User: What is the target, and where does the binder sit on it?

The target is a bacterial mRNA interferase: MKEDWIYKRGDLYYANLNPYFGSEQGGTRPVLVLQNNVGNFFCPTLIVAPLTSKWIKKKEQPTHYALESVPELGLKSVVLLEQIKTIDKRRVLSYIGRVSREEMRAIDDALQVSLDIHIPEEMEAP

The starting binder is a nanobody: EVQLVESGGGVVQPGGSLRLSCVASRIIVSENYMAWYRQTPGNQRDWLATINNDGILSYADSVKGRFTVSRDNAKNTVYLQMNSLRPEDTALYYCRDQTYNYWGQGTLVTVSS

Expert: mRNA interferases are toxins that cleave messenger RNA. The site spans target strand residues Y14, T28, P30, L93 and S94 and loop residues S53, K54 and L75, which the nanobody meets with its three binding loops, CDR1 to CDR3. Numbering is sequential along each chain, with no antibody scheme. Structures and outcomes alike are computed rather than measured, so binding changes reflect how each predicted interface is rated.

User: What happens with Y to K at position 33 and D to I at position 54 of the binder?

Expert: The mutant scores below the starting design, which remains the baseline, the best design so far. Originally, Y33 in CDR1 rests against target Y14, P30 and L75, and D54 in CDR2 forms a salt bridge with target K54. The mutant cannot be placed reliably, and either substitution could be responsible.

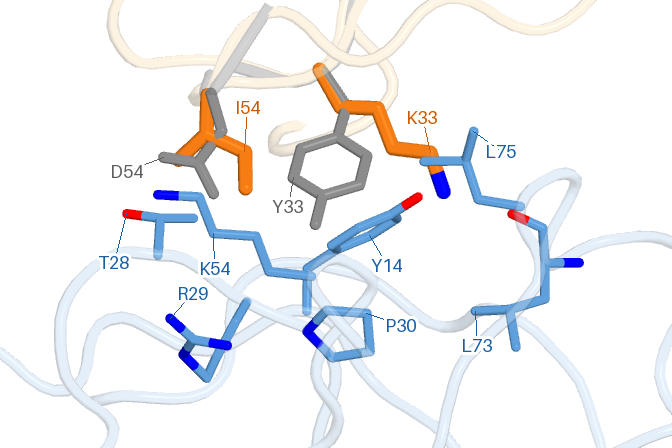
Y to K at position 33 and D to I at position 54 are overlaid on the earlier pose, with old side chains gray, new ones orange and target residues, including Y14, K54 and L75, blue. Throughout, dashed lines are the polar contacts of just the one model drawn; only those that persist from model to model count as bonds in the text.

User: And Y to N at position 33 with D to G at position 54?

Expert: The predicted effect is negative, and the pose is uncertain. This pair also removes both an aromatic ring and a negative charge, so their contributions cannot be separated.

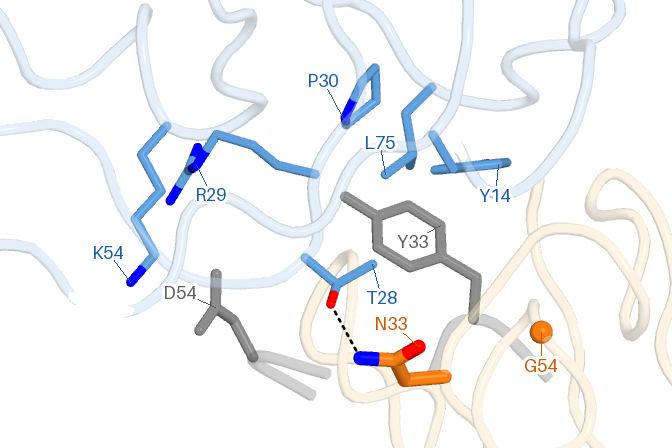
Y to N at position 33 and D to G at position 54 appear with target Y14, P30, K54 and L75.

User: What about N to Y at position 53?

Expert: The modelled interface deteriorates. N53 in CDR2 hydrogen-bonds to the backbone of target T28. No dependable pose emerges for tyrosine, which may be too bulky where a small amide approaches the target's main chain.

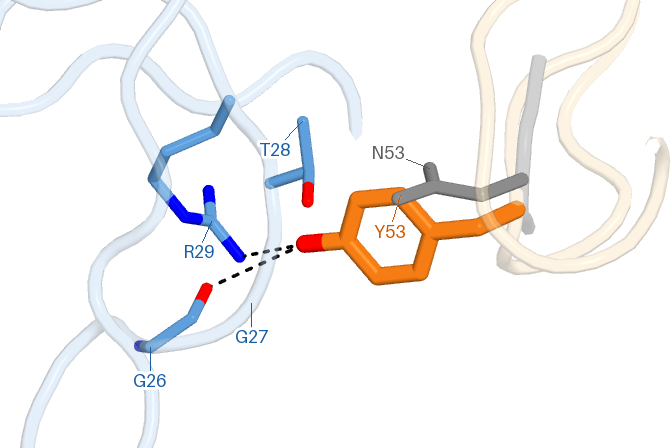
N to Y at position 53 is shown beside target G26, G27, T28 and R29.

User: How does I to N at position 56 fare?

Expert: It scores below the baseline. I56 in CDR2 lies against target S53 and K54. Polar asparagine plausibly replaces that nonpolar packing poorly, though the mutant's placement is too uncertain to confirm this.

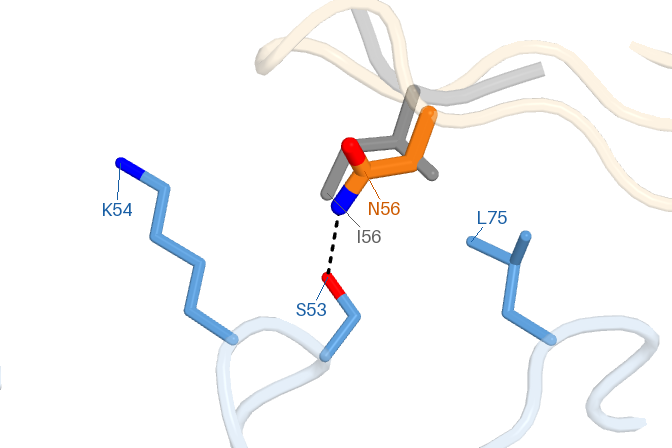
Target S53, K54 and L75 accompany I to N at position 56.

User: What does Q to K at position 98 do?

Expert: The modelled interface improves, and K98 joins the baseline. In CDR3, glutamine's hydrogen bond to target Y14 gives way to one from lysine to the backbone of target L73. Packing against Y14 and a backbone hydrogen bond to target S94 persist. Lysine's long hydrocarbon stem may suit the surface of Y14 while its amine reaches beyond it.

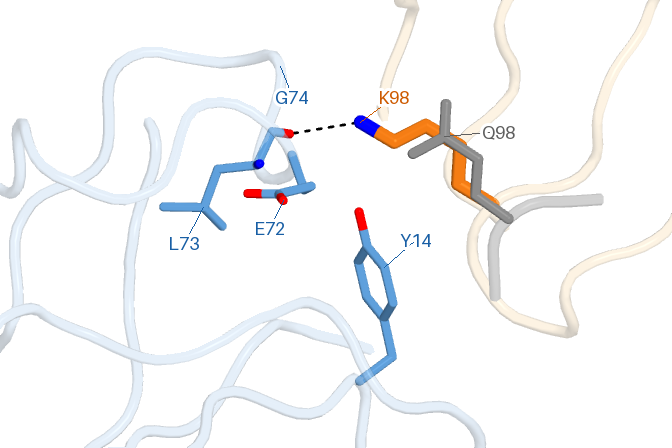
Q to K at position 98 is drawn with target Y14, E72, L73 and G74.

User: And E to S at position 31?

Expert: The predicted effect is neutral, so the baseline keeps E31. Either residue at this CDR1 position only grazes target T28, which may be why removing the charge matters little.

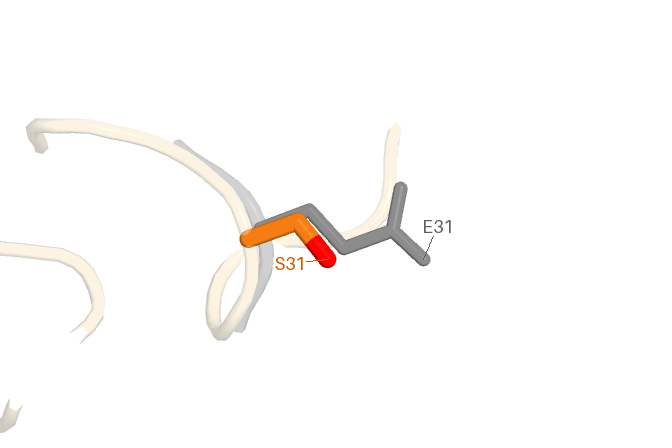
E to S at position 31 is shown with no target residue near enough to draw.

User: What about K to M at position 98?

Expert: It scores about level with the baseline, and K98 stays. Methionine loses the hydrogen bond to target L73 but keeps the contact with Y14 and the backbone bond to S94. This suggests that a long, flexible, largely nonpolar chain can serve here without a positive charge.

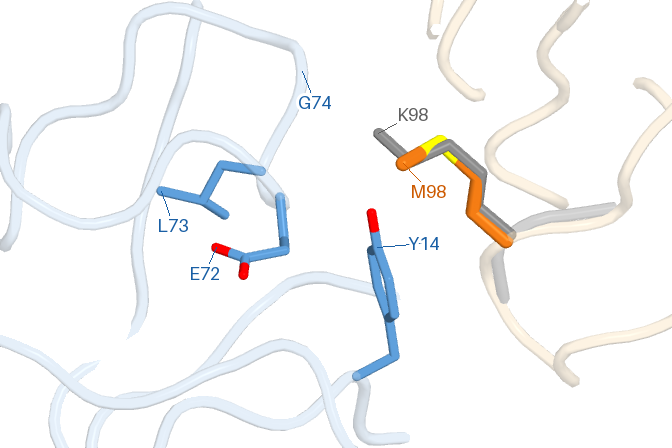
K to M at position 98 appears beside target Y14, E72, L73 and G74.

User: What follows from E to H at position 31 with Y to R at position 33?

Expert: The modelled interface deteriorates sharply, leaving no trustworthy pose. Binder E31 hardly reaches the target, whereas Y33 fits against target Y14, P30 and L75. Putting charged arginine on that largely nonpolar patch is the likelier cause, but this mutant does not isolate it.

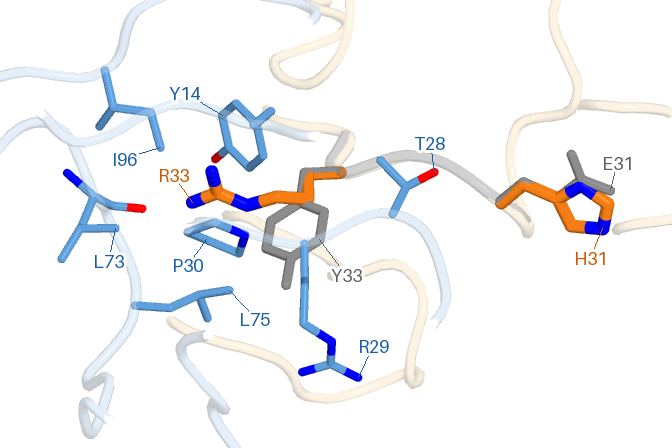
E to H at position 31 and Y to R at position 33 are overlaid on the earlier pose near target Y14, T28, P30 and L75.

User: And K to Y at position 98 with T to R at position 99?

Expert: This mutant scores far below the baseline. There, K98 contacts target Y14 and L73, its CDR3 neighbor T99 leans on target T28, and both make backbone hydrogen bonds to target S94. Two bulkier residues may disrupt this close approach, although no reliable pose shows how.

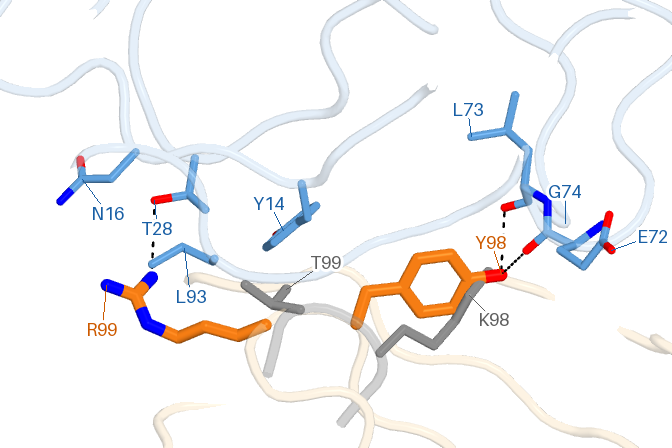
K to Y at position 98 and T to R at position 99 appear with target Y14, T28, L73 and L93.

User: What does Y to L at position 33 do alone?

Expert: The predicted effect is strongly negative, and the binder's position becomes uncertain. Leucine is hydrophobic, yet that seems insufficient for target Y14, P30 and L75. It lacks tyrosine's reach, flat ring and hydroxyl.

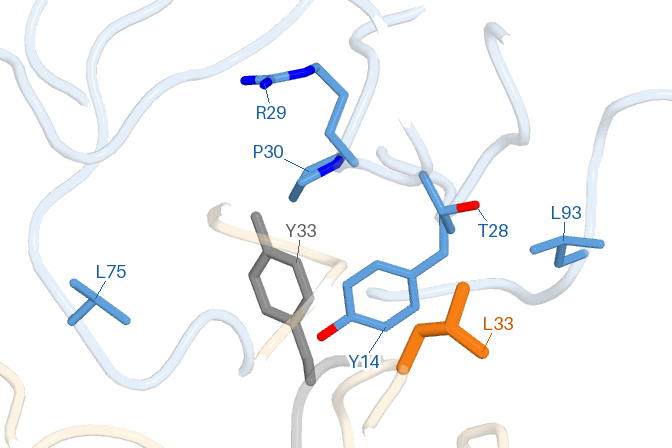
Y to L at position 33 is shown among target Y14, R29, P30 and L75.

User: How about S to E at position 58?

Expert: The mutant scores above the baseline, so E58 is carried forward with K98. Serine in CDR2 touches target L75 and hydrogen-bonds to the backbone of target G74, while glutamate lies against both. Binder T50 now bonds to that backbone, and binder Y33 gains contact with target R29. The longer side chain may help seat the whole binding surface.

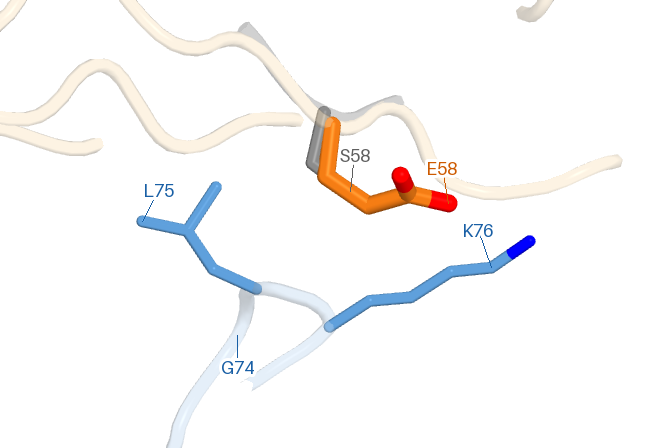
S to E at position 58 is drawn beside target G74, L75 and K76.

User: And T to Q at position 99?

Expert: The modelled interface deteriorates greatly. Glutamine keeps threonine's contact with target T28 and its backbone bond to S94, and even adds packing against target Y14. The contacts do not explain this loss.

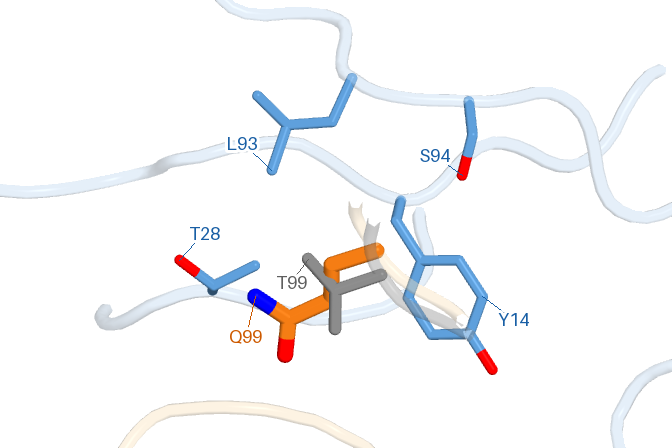
Target Y14, T28, L93 and S94 are drawn with T to Q at position 99.

User: What happens with I to S at position 56?

Expert: It scores far below the baseline. Isoleucine's packing against target S53 and K54 disappears, and serine finds no lasting contact. Binder T50 also loses its bond to target G74. As with asparagine, the result suggests a need for nonpolar bulk here.

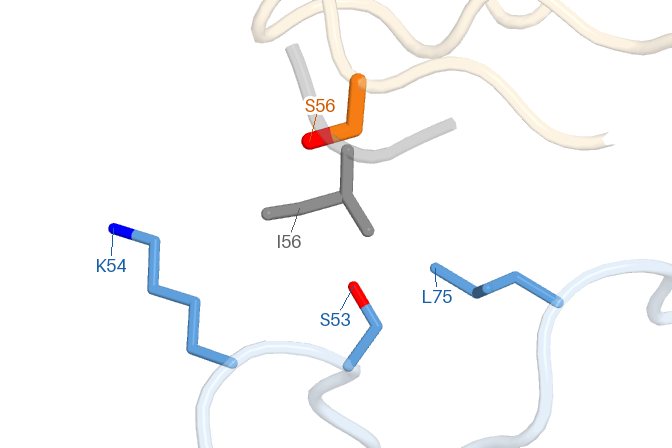
I to S at position 56 appears with target S53, K54 and L75.

User: What about Y to F at position 33 together with I to S at position 56?

Expert: The predicted effect is strongly negative. Phenylalanine keeps target Y14 and picks up T28 but loses R29, P30 and L75. Binder S56 again has no stable partner, and T50 loses both target G74 and L75. Since S56 alone causes a large drop, the cost of removing tyrosine's hydroxyl remains unclear.

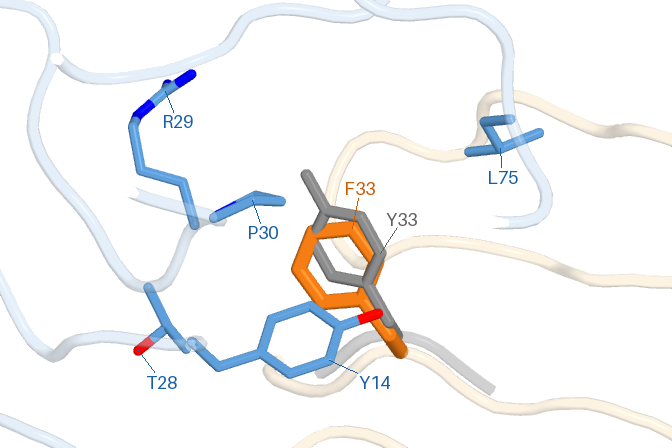
Y to F at position 33 is shown with target Y14, T28, R29, P30 and L75.

User: And Y to H at position 33?

Expert: The modelled interface deteriorates severely. Of tyrosine's target partners, Y14, R29, P30 and L75, histidine retains only Y14, and the bond from binder T50 to target G74 goes too. The smaller, more polar ring apparently cannot span the patch.

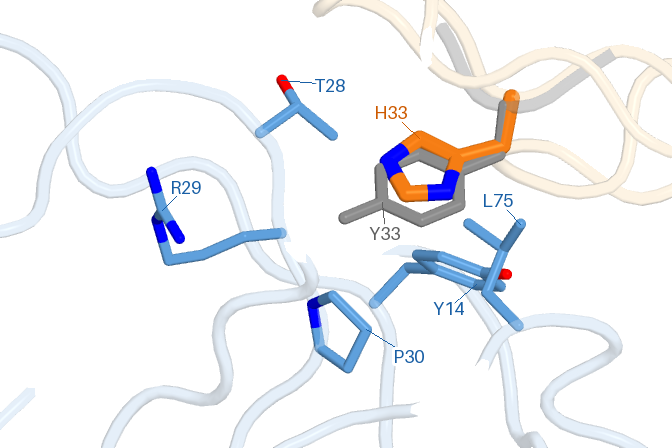
Y to H at position 33 appears among target Y14, R29, P30 and L75.

User: How does D to F at position 54 fare?

Expert: It scores below the baseline. Phenylalanine still touches target K54 and adds R29, but the salt bridge is gone, as is binder T50's bond to target G74. Extra packing seems a poor exchange for pairing with lysine's positive charge.

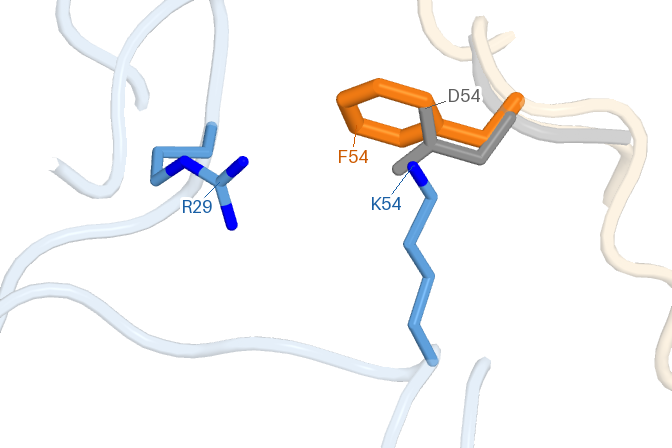
D to F at position 54 is drawn with target R29 and K54.

User: What about E to S at position 31 with Y to H at position 100?

Expert: The predicted effect is positive, and both substitutions enter the baseline. Position 31 still only brushes target T28. In CDR3, Y100 rests on target L93, whereas histidine merely skims L93 and S94, so these contacts offer no clear reason for the gain. The neutral result for S31 on an earlier baseline points toward H100, but no mutant tests it alone.

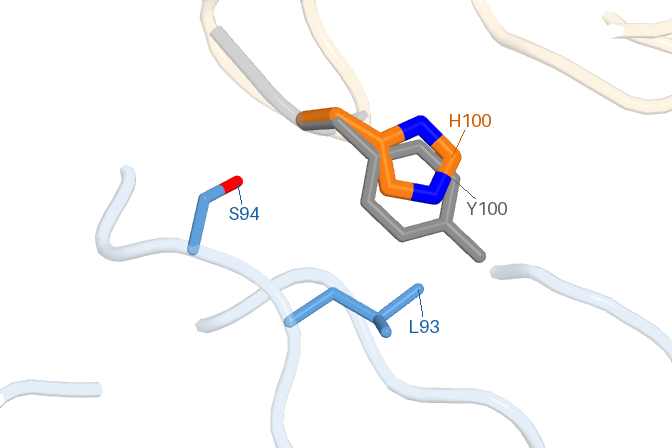
Y to H at position 100 is shown beside target L93 and S94.

User: What does K to W at position 98 do?

Expert: The mutant scores far below the baseline. Lysine there lies along target Y14 and now hydrogen-bonds to the backbones of both target E72 and L73. Tryptophan yields no credible pose, perhaps because its broad, rigid rings cannot fit where a flexible chain does.

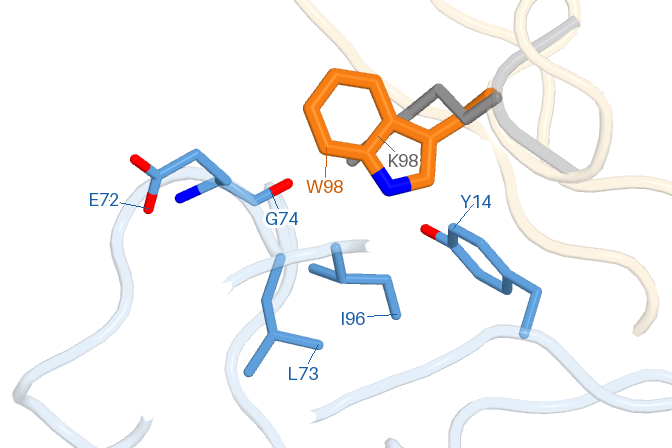
K to W at position 98 is overlaid on the earlier pose near target Y14, E72, L73 and I96.

User: And K to S at position 98?

Expert: The modelled interface deteriorates. Serine keeps contact with target Y14 and the backbone bond to S94, but the bonds to E72 and L73 vanish, along with binder T50's bond to target G74. Since methionine is tolerated on an earlier baseline without side-chain hydrogen bonds, serine's shortness may be the greater problem.

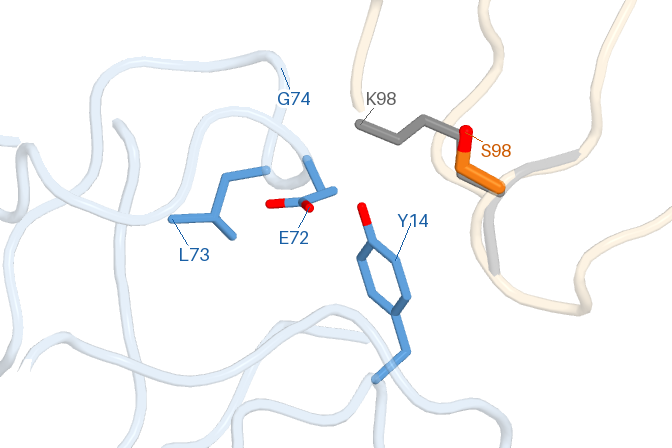
K to S at position 98 appears with target Y14, E72, L73 and G74.

User: Which design comes out best overall?

Expert: The best by prediction is this sequence: EVQLVESGGGVVQPGGSLRLSCVASRIIVSSNYMAWYRQTPGNQRDWLATINNDGILEYADSVKGRFTVSRDNAKNTVYLQMNSLRPEDTALYYCRDKTHNYWGQGTLVTVSS

It carries E to S at position 31, S to E at position 58, Q to K at position 98 and Y to H at position 100. It scores far above the starting design, with moderate confidence in its modelled interface. Whether it really binds is unknown.

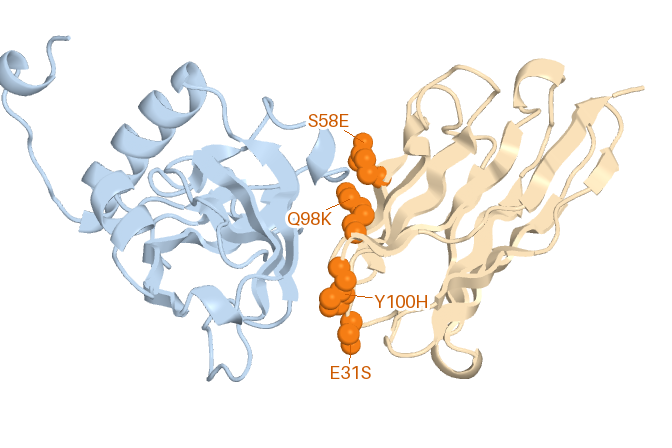
The whole final complex shows the target in pale blue and the binder in pale orange, with side chains that differ from the start as orange spheres.

User: So what does this target want from a binder?

Expert: The predictions favor tyrosine at binder position 33, spanning target Y14, R29, P30 and L75. In CDR2, they favor a small amide at 53 for the target's T28 backbone, a negative charge at 54 for target K54, and nonpolar bulk at 56 against target S53 and K54. Glutamate at 58 lies along target G74, L75 and K76, a loop also held by binder T50, N52 and framework W47.

In CDR3, they favor a long, flexible chain at 98, lysine or methionine, against target Y14, and compact threonine at 99, with both backbones bonded to target S94. Serine at 31 and histidine at 100 are favored as a pair despite little contact.

The changes to avoid, by these predictions, are replacing Y33, removing the charge at 54, putting small polar residues at 56, enlarging 53 or 99, and placing a bulky ring or a very short side chain at 98.